An M48 family peptidase from Eubacterium presented a polar site, lined with arginine, lysine, histidine, serine and asparagine. Such groups are comfortable in water, so a binder must repay the cost of displacing that water with well-placed interactions of its own.

Target sequence: MKGTLKMSEYPIKIIKSKRKTMCLEIKHDGTLIVRVPFFMRNDDVLKFVNSKQDWINSHLSKIKNNQADLENNYLTKDEINNLISTASDYIPTRVSYFAKIMGVSYNRISIRTQKTRWGSCSNKGNLNFNALLMLTSKDIIDYVVIHELSHRIEMNHSPRFWSIVENVLPNYRVQRKWLKENGYKLISRIPR

Starting design, a helical minibinder of 81 residues: SLLEKARQTAEDFEALFKAVADGTRFFEDLGVDEDTTDGLIHMIAYLEDLVDDGTEEEAAQAKEIIERLDAVLEEYQRYNQ

In silico complex, binder last:
Amino acid sequence: MKGTLKMSEYPIKIIKSKRKTMCLEIKHDGTLIVRVPFFMRNDDVLKFVNSKQDWINSHLSKIKNNQADLENNYLTKDEINNLISTASDYIPTRVSYFAKIMGVSYNRISIRTQKTRWGSCSNKGNLNFNALLMLTSKDIIDYVVIHELSHRIEMNHSPRFWSIVENVLPNYRVQRKWLKENGYKLISRIPR
Amino acid sequence: SLLEKARQTAEDFEALFKAVADGTRFFEDLGVDEDTTDGLIHMIAYLEDLVDDGTEEEAAQAKEIIERLDAVLEEYQRYNQ
Repeated sequence: MKGTLKMSEYPIKIIKSKRKTMCLEIKHDGTLIVRVPFFMRNDDVLKFVNSKQDWINSHLSKIKNNQADLENNYLTKDEINNLISTASDYIPTRVSYFAKIMGVSYNRISIRTQKTRWGSCSNKGNLNFNALLMLTSKDIIDYVVIHELSHRIEMNHSPRFWSIVENVLPNYRVQRKWLKENGYKLISRIPR
Repeated sequence: SLLEKARQTAEDFEALFKAVADGTRFFEDLGVDEDTTDGLIHMIAYLEDLVDDGTEEEAAQAKEIIERLDAVLEEYQRYNQ
């Protein structure tokens, strides 16, 4: 590459497509994707990338700084064990409370530390909850509990499912939005 | 069967994210949203039951597919930032 991308520690992909213009994108993991018209000459692609070098360096620096902040914020093993213990004491009380209100049954409750989900419910009524819910508010915990218990009535994520959730928690969209915006920051505290 | 459907689902999403990584598709064009990821989580919960209640072979296959679906969910989270 002309101009030498000194931050070659991040992957760079050049992709030809049906586009009429060149587009540079930096993914959250630092991957550089350059989307160019199908017949674009390689020299023109390199010239475009080099013309954007200040923009690239600025954004890669922001991503690198964010990654360092996340690593400094990992939970210790002892902190995780404490969250599991407190979740195991607290979450079942909320499940029992809302199950009675909603008129549903459940089988067993498990507390886990998955990086991909806050809770789940199987066909058999086996409920799983993330221990890191204990880092959130009671309102967030209740939302997740109600969400999983609602699967006892409607298995699919349908308009009926959300009407069931809303009937129990009229402001559920506030908690759902909060988790969408903040959940990654919490789950990323699980090491590795 | 559940195992066949779940394996196909994992393969389908793995191919989609490979296409995004290779640049043949944009992430925004996949149509993957919270409804889609909720469906994957639901499928994992069914597979977890199969781990507990299935035959030794069914449990082993379920565990493999769960790991694949978890990786798909992690990939989604990386792109949805």

All structures and outcomes here were computed, and none was measured at the bench. Each round was compared with the template, the best design up to that point.

Round 1 evaluated D49Y, which was predicted to hurt binding severely. Asp49, on the binder's second helix, had hydrogen-bonded to the target's Ser122 and Asn126 and rested against Lys124. With tyrosine, no reliable complex could be modelled, suggesting that a bulky neutral ring could not replace a compact carboxylate among these polar groups.

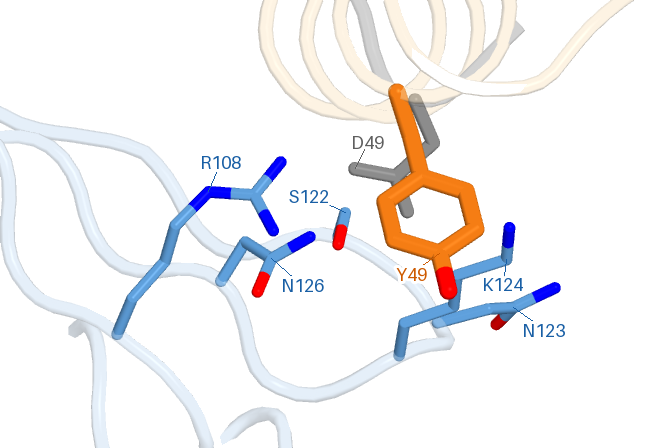
D49Y laid onto the template's pose, with the old side chain gray, the new one orange, and target residues including Ser122, Lys124 and Asn126 blue. Each close-up shows one of several predicted models, with close polar atoms joined by dashes; only those that persist from model to model count as bonds in the text.

With F26A in place in round 2, the binder was predicted to bind better, and this variant became the template. Neither phenylalanine nor alanine at this loop position touched the target consistently. The binder's His42 gained a hydrogen bond to the target's His151, but the contacts offered no direct explanation for the benefit of removing the ring.

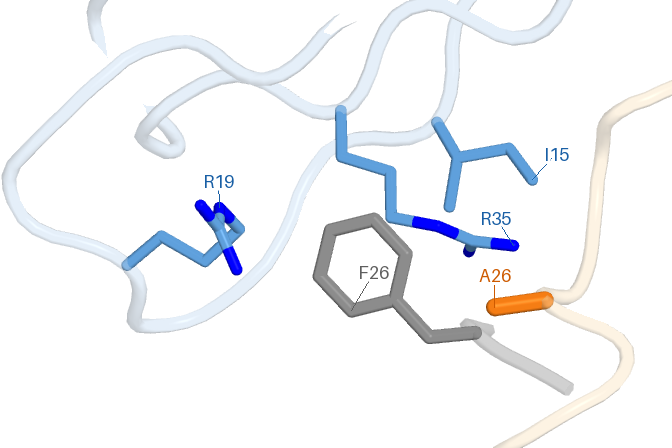
F26A with the target's Ile15, Arg19 and Arg35.

L73F, in round 3, was expected to be neutral and was not kept. On the third helix, both leucine and phenylalanine lay against the target's Thr116, so the larger hydrophobic group apparently added little. The binder's Glu48 gained a hydrogen bond to the target's Ser120, while binder residues His42 and Tyr46 lost, respectively, the bond to His151 and packing against Asn123.

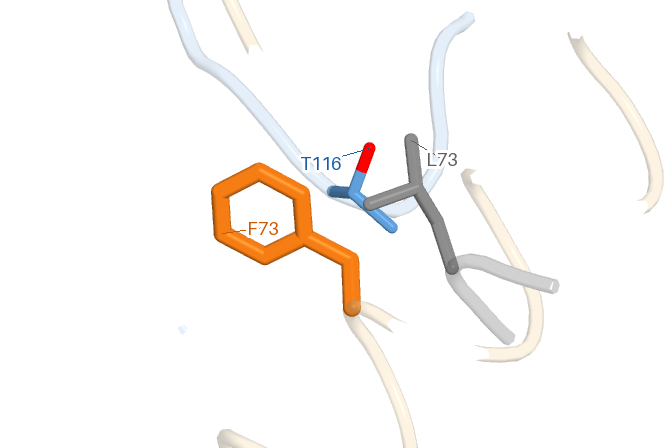
L73F beside the target's Thr116.

As for D52W+Q81Y in round 4, modelled binding resembled that of the template, which stayed. Trp52 traded a salt bridge with the target's Arg108 for packing against it. At the binder's end, Tyr81 retained contact with the target's Tyr184 and added a backbone hydrogen bond to His28, while the binder's Gln77 bonded to the target's Lys115 backbone. Gains and losses may have cancelled.

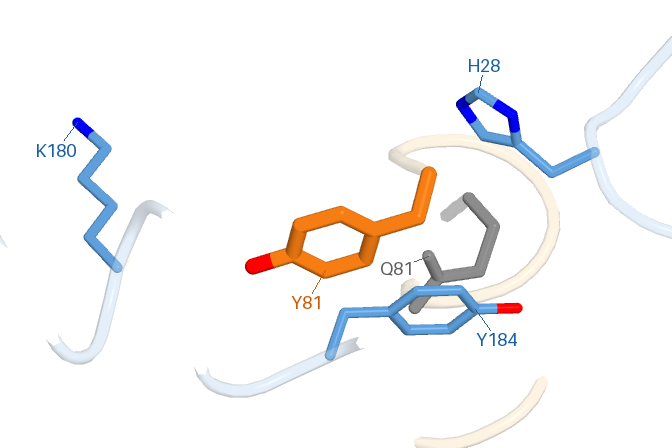
Q81Y with the target's His28, Lys180 and Tyr184.

In a word, the prediction for D52P+Q77R in round 5 was worse. Pro52 gave up the salt bridge and only grazed the target's Arg108, whereas Arg77 exchanged a faint contact with the target's Thr116 for a hydrogen bond to the Lys115 backbone. Proline tends to disrupt helices, making it a reasonable suspect, but neither change was tested alone.

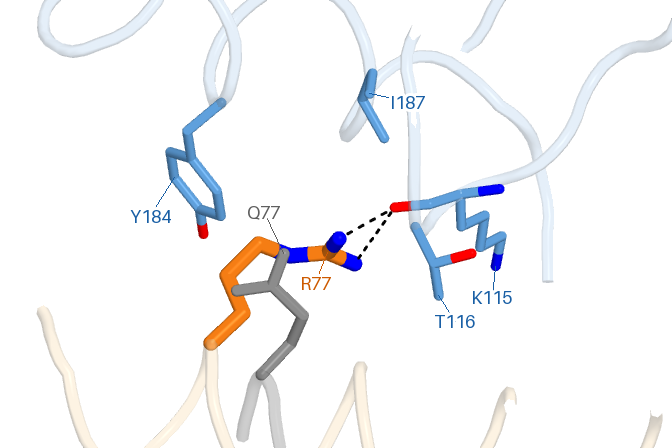
Q77R with the target's Lys115, Thr116 and Tyr184.

Round 6 evaluated D49Y on the current template, and predicted binding again fell sharply. Here Asp49 had made a salt bridge to the target's Arg108 as well as its hydrogen bonds to Ser122 and Asn126. The variant had no dependable placement, so Ala26 evidently could not make up for disturbing that network.

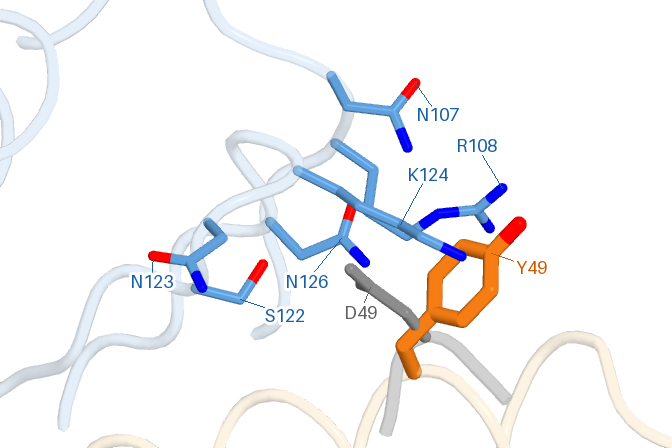
D49Y among the target's Arg108, Ser122, Lys124 and Asn126.

With H42S in round 7, the binder was expected to bind about as well, and the template was retained. His42, on the second helix, had touched and hydrogen-bonded to the target's His151, while the shorter serine made no lasting contact. Those interactions therefore seemed dispensable, and an unlikely explanation for round 2.

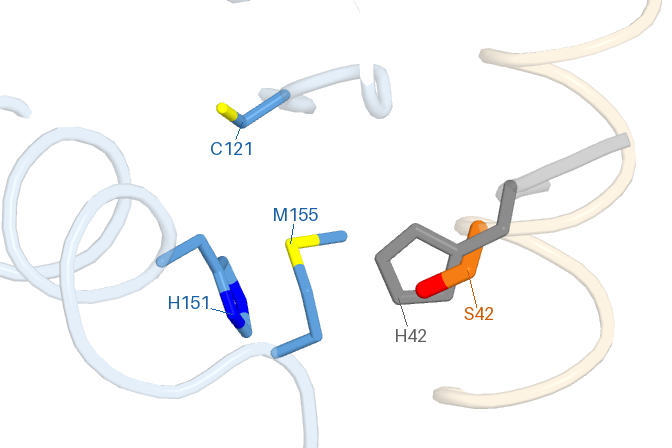
H42S with the target's Cys121, His151 and Met155.

I44Y+D49Y, in round 8, was predicted to be highly detrimental. The binder's Ile44 had leaned on the target's Arg117, and Asp49 had held its polar network, but the variant could not be positioned with confidence. Since D49Y alone had done the same, little could be learned about Tyr44.

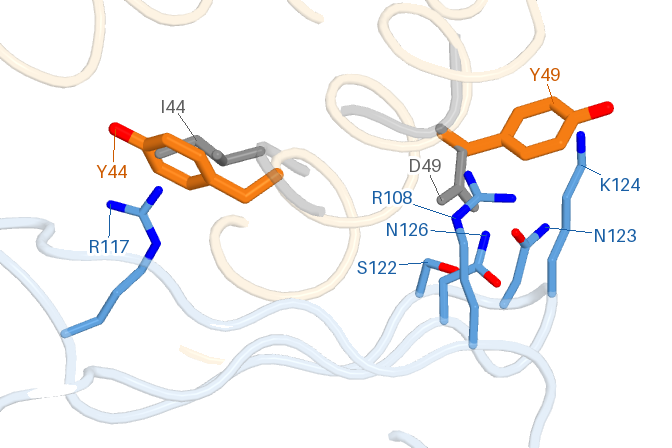
I44Y+D49Y laid onto the template's pose, with the target's Arg108, Arg117, Ser122 and Asn126.

As for A45L in round 9, the binder was predicted to bind more loosely. Ala45, on the second helix, had sat against the target's Ser122. Leucine reached Cys121 as well, but the binder moved, its Ile41 leaving the target's Arg117 and its His42 leaving His151. The larger side chain probably wedged apart surfaces that a methyl group had let approach closely.

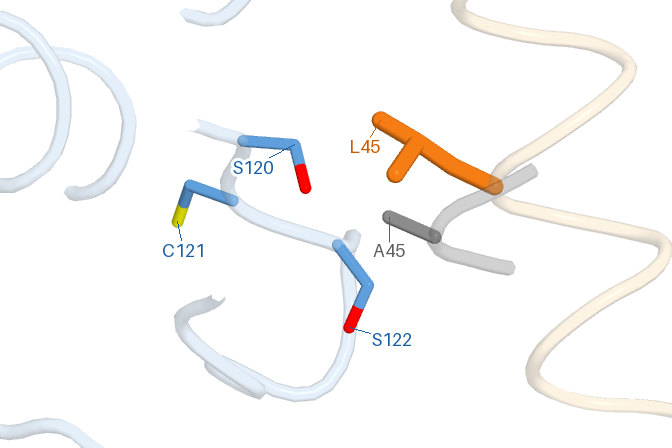
A45L with the target's Ser120, Cys121 and Ser122.

The computed verdict on D49Q in round 10 was much worse, with no trustworthy bound arrangement. Glutamine could in principle hydrogen-bond to the target's Ser122 and Asn126, but it is longer than aspartate and has no charge to offer Arg108. Aromatic bulk was thus probably not the whole problem at this position.

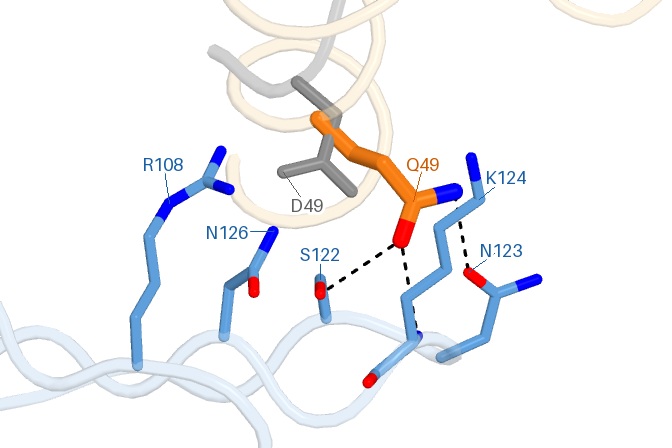
D49Q with the target's Arg108, Ser122 and Asn126.

Round 11 evaluated D49H+Q81M, which greatly weakened predicted binding. The changes replaced both the carboxylate facing the target's Arg108 and the glutamine lying on its Tyr184, and no credible complex emerged. This matched the other replacements of Asp49, although methionine's share could not be separated.

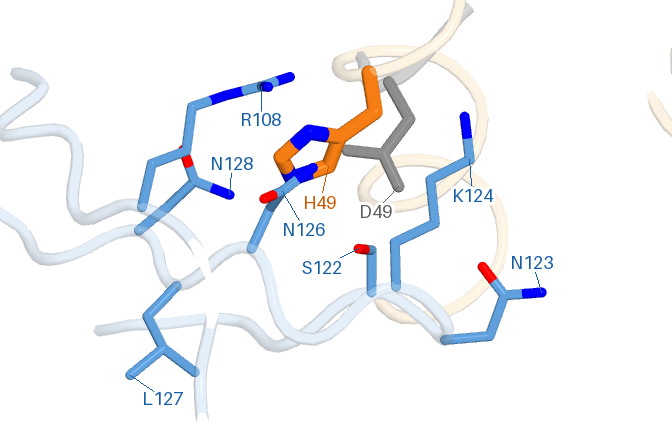
D49H laid onto the template's pose, with the target's Arg108, Ser122 and Asn126.

With A21Q+D52E in round 12, the binder was expected to bind better, and both changes entered the template. On the first helix, Gln21 just brushed the target's Lys27, where alanine had made no regular contact. Glu52 kept the salt bridge to the target's Arg108, and its extra methylene may have let the charges meet more comfortably, though this round alone could not assign credit.

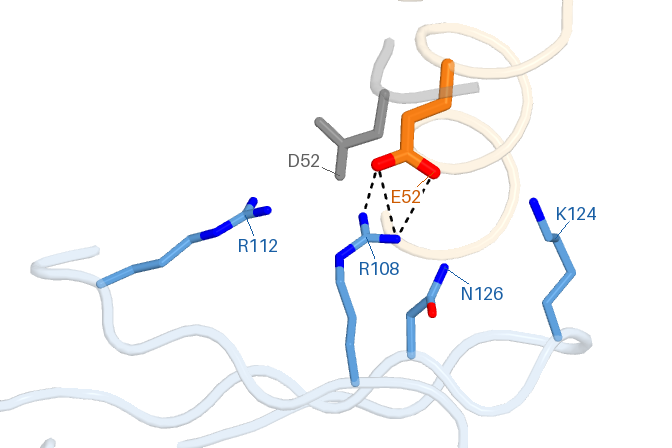
D52E with the target's Arg108, Arg112, Lys124 and Asn126.

E34R, in round 13, was predicted to be detrimental. Glu34, early in the second helix, had formed a salt bridge with the target's Arg176. The new arginine scarcely reached that residue, and the binder shifted, its Gln77 losing contact with the target's Tyr184. Turning an attraction into a repulsion was the likely cause.

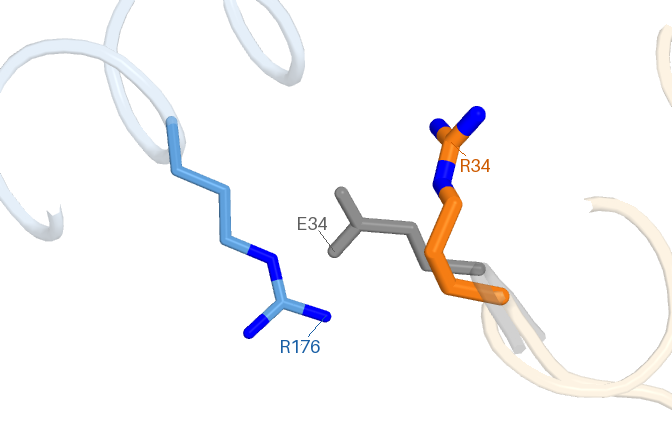
E34R with the target's Arg176.

As for D38T in round 14, modelled binding was looser. Like aspartate, threonine touched and hydrogen-bonded to the target's His157, although the binder's Gln77 again left Tyr184. The local contacts did not explain the decline. Threonine's lack of charge or its modest helix propensity might have contributed.

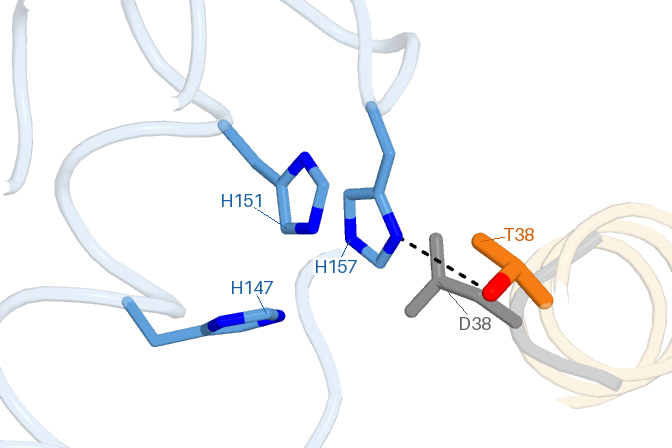
D38T with the target's His147, His151 and His157.

In a word, the prediction for Q21A in round 15 was neutral, so the template kept Gln21. Glutamine's glancing contact with the target's Lys27 gave way to a hydrogen bond from alanine's backbone. Because this reversal left Glu52 in place at no clear cost, D52E probably supplied the gain in round 12.

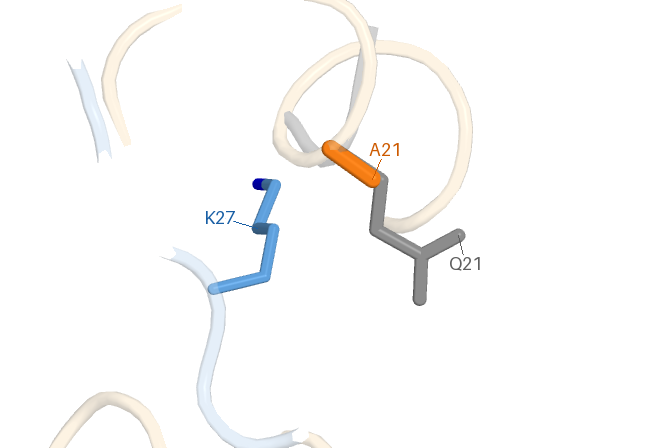
Q21A with the target's Lys27, the old binder laid onto the new pose.

Round 16 evaluated G23W+D35L, which hurt predicted binding. Loop position 23 had no consistent contact before or after, and Leu35 lost aspartate's slight touch on the target's His157. The binder repositioned, gaining salt bridges to the target's Lys180 and Arg108 but losing contacts with Ser120 and His151. Either the loss of a flexible glycine or the swap of an acid for leucine could have been responsible.

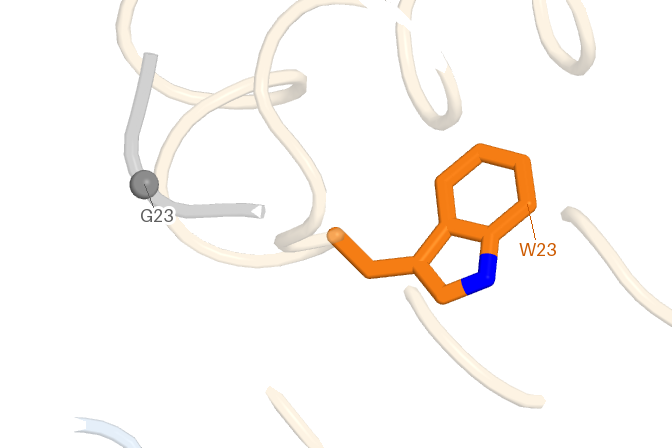
G23W, the old binder laid onto the new pose, with no target residue near enough to draw.

With D70Y in round 17, the binder was expected to bind worse. Asp70, on the third helix, had hydrogen-bonded to the target's Thr116 and formed a salt bridge with Arg117. Tyrosine lay on Thr116 and hydrogen-bonded to the target's Gln114 and Arg117, but offered no charge. The binder shifted, its Ile41 leaving Ser120 and its Ile44 leaving Arg117, and new contacts from its His42 apparently did not compensate.

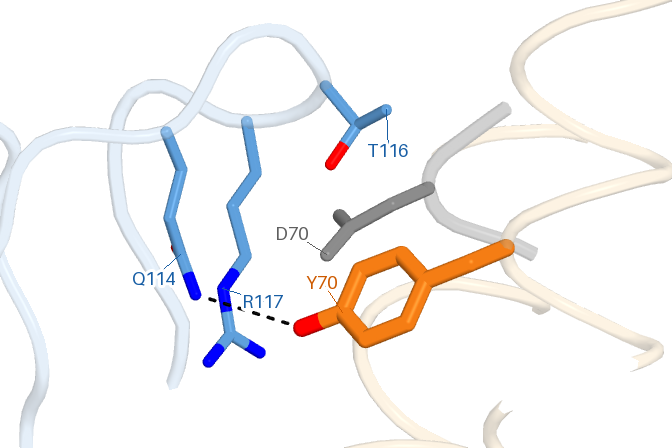
D70Y with the target's Gln114, Thr116 and Arg117.

Y46D, in round 18, was predicted to be beneficial and was kept. Tyr46, on the second helix, had lain across the target's Ser122, Asn123 and Met155, whereas aspartate hydrogen-bonded to both the backbone and side chain of Asn123. The binder resettled, its Asp49 gaining a salt bridge to the target's Arg108 as its Glu52 lost one. A small hydrogen-bond acceptor seemed to suit this polar loop better than a broad ring.

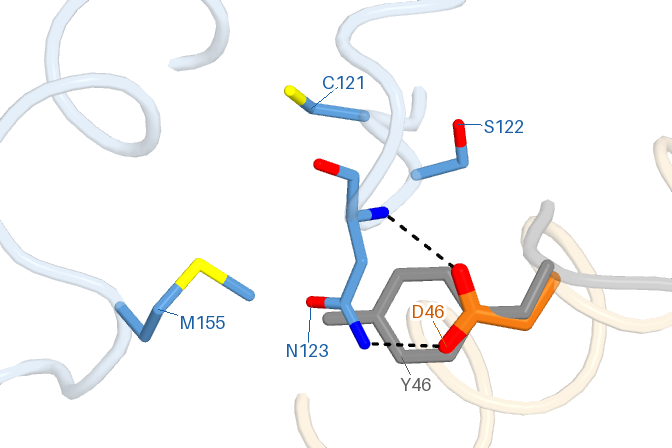
Y46D with the target's Cys121, Ser122, Asn123 and Met155.

The best design overall carried A21Q+F26A+Y46D+D52E. It was predicted to bind far better than the start, with a confidently modelled interface.

Final sequence: SLLEKARQTAEDFEALFKAVQDGTRAFEDLGVDEDTTDGLIHMIADLEDLVEDGTEEEAAQAKEIIERLDAVLEEYQRYNQ

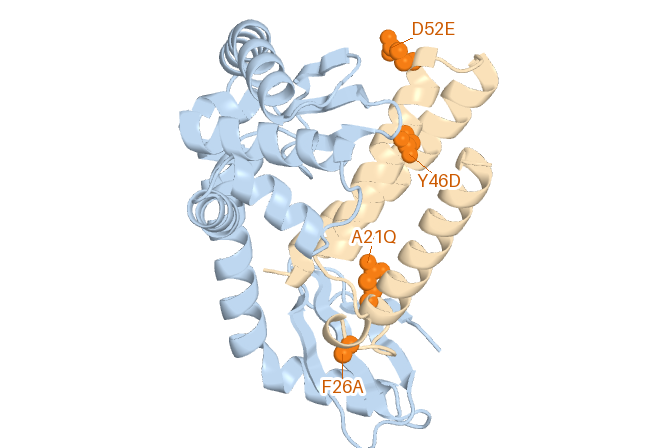
The final complex, with the target pale blue, the binder pale orange, and side chains that differ from the start as orange spheres.

The predictions favored an acidic second helix facing this target's basic and polar groups. Binder Asp49, engaging the target's Arg108, Ser122 and Asn126, tolerated none of the replacements tried. The models also preferred binder Asp46 at Asn123, Glu34 at Arg176 and Lys180, Asp38 at His157, probably Glu52 beside Arg108, and, from the third helix, Asp70 at Thr116 and Arg117. Binder Glu48 and Asp53 supplied further salt bridges but were never varied.

Between the charges, the favored binder kept a small Ala45 against the target's Ser122, hydrophobic Ile41 and Ile44 along Arg117, and leucine or phenylalanine at 73 on Thr116. Alanine outranked phenylalanine at binder position 26 for unclear reasons, while positions 21 and 42 were forgiving. The predictions argued against replacing Asp49, reversing the charge at 34, removing it at 38 or 70, crowding position 45 and, less certainly, putting proline in the second helix.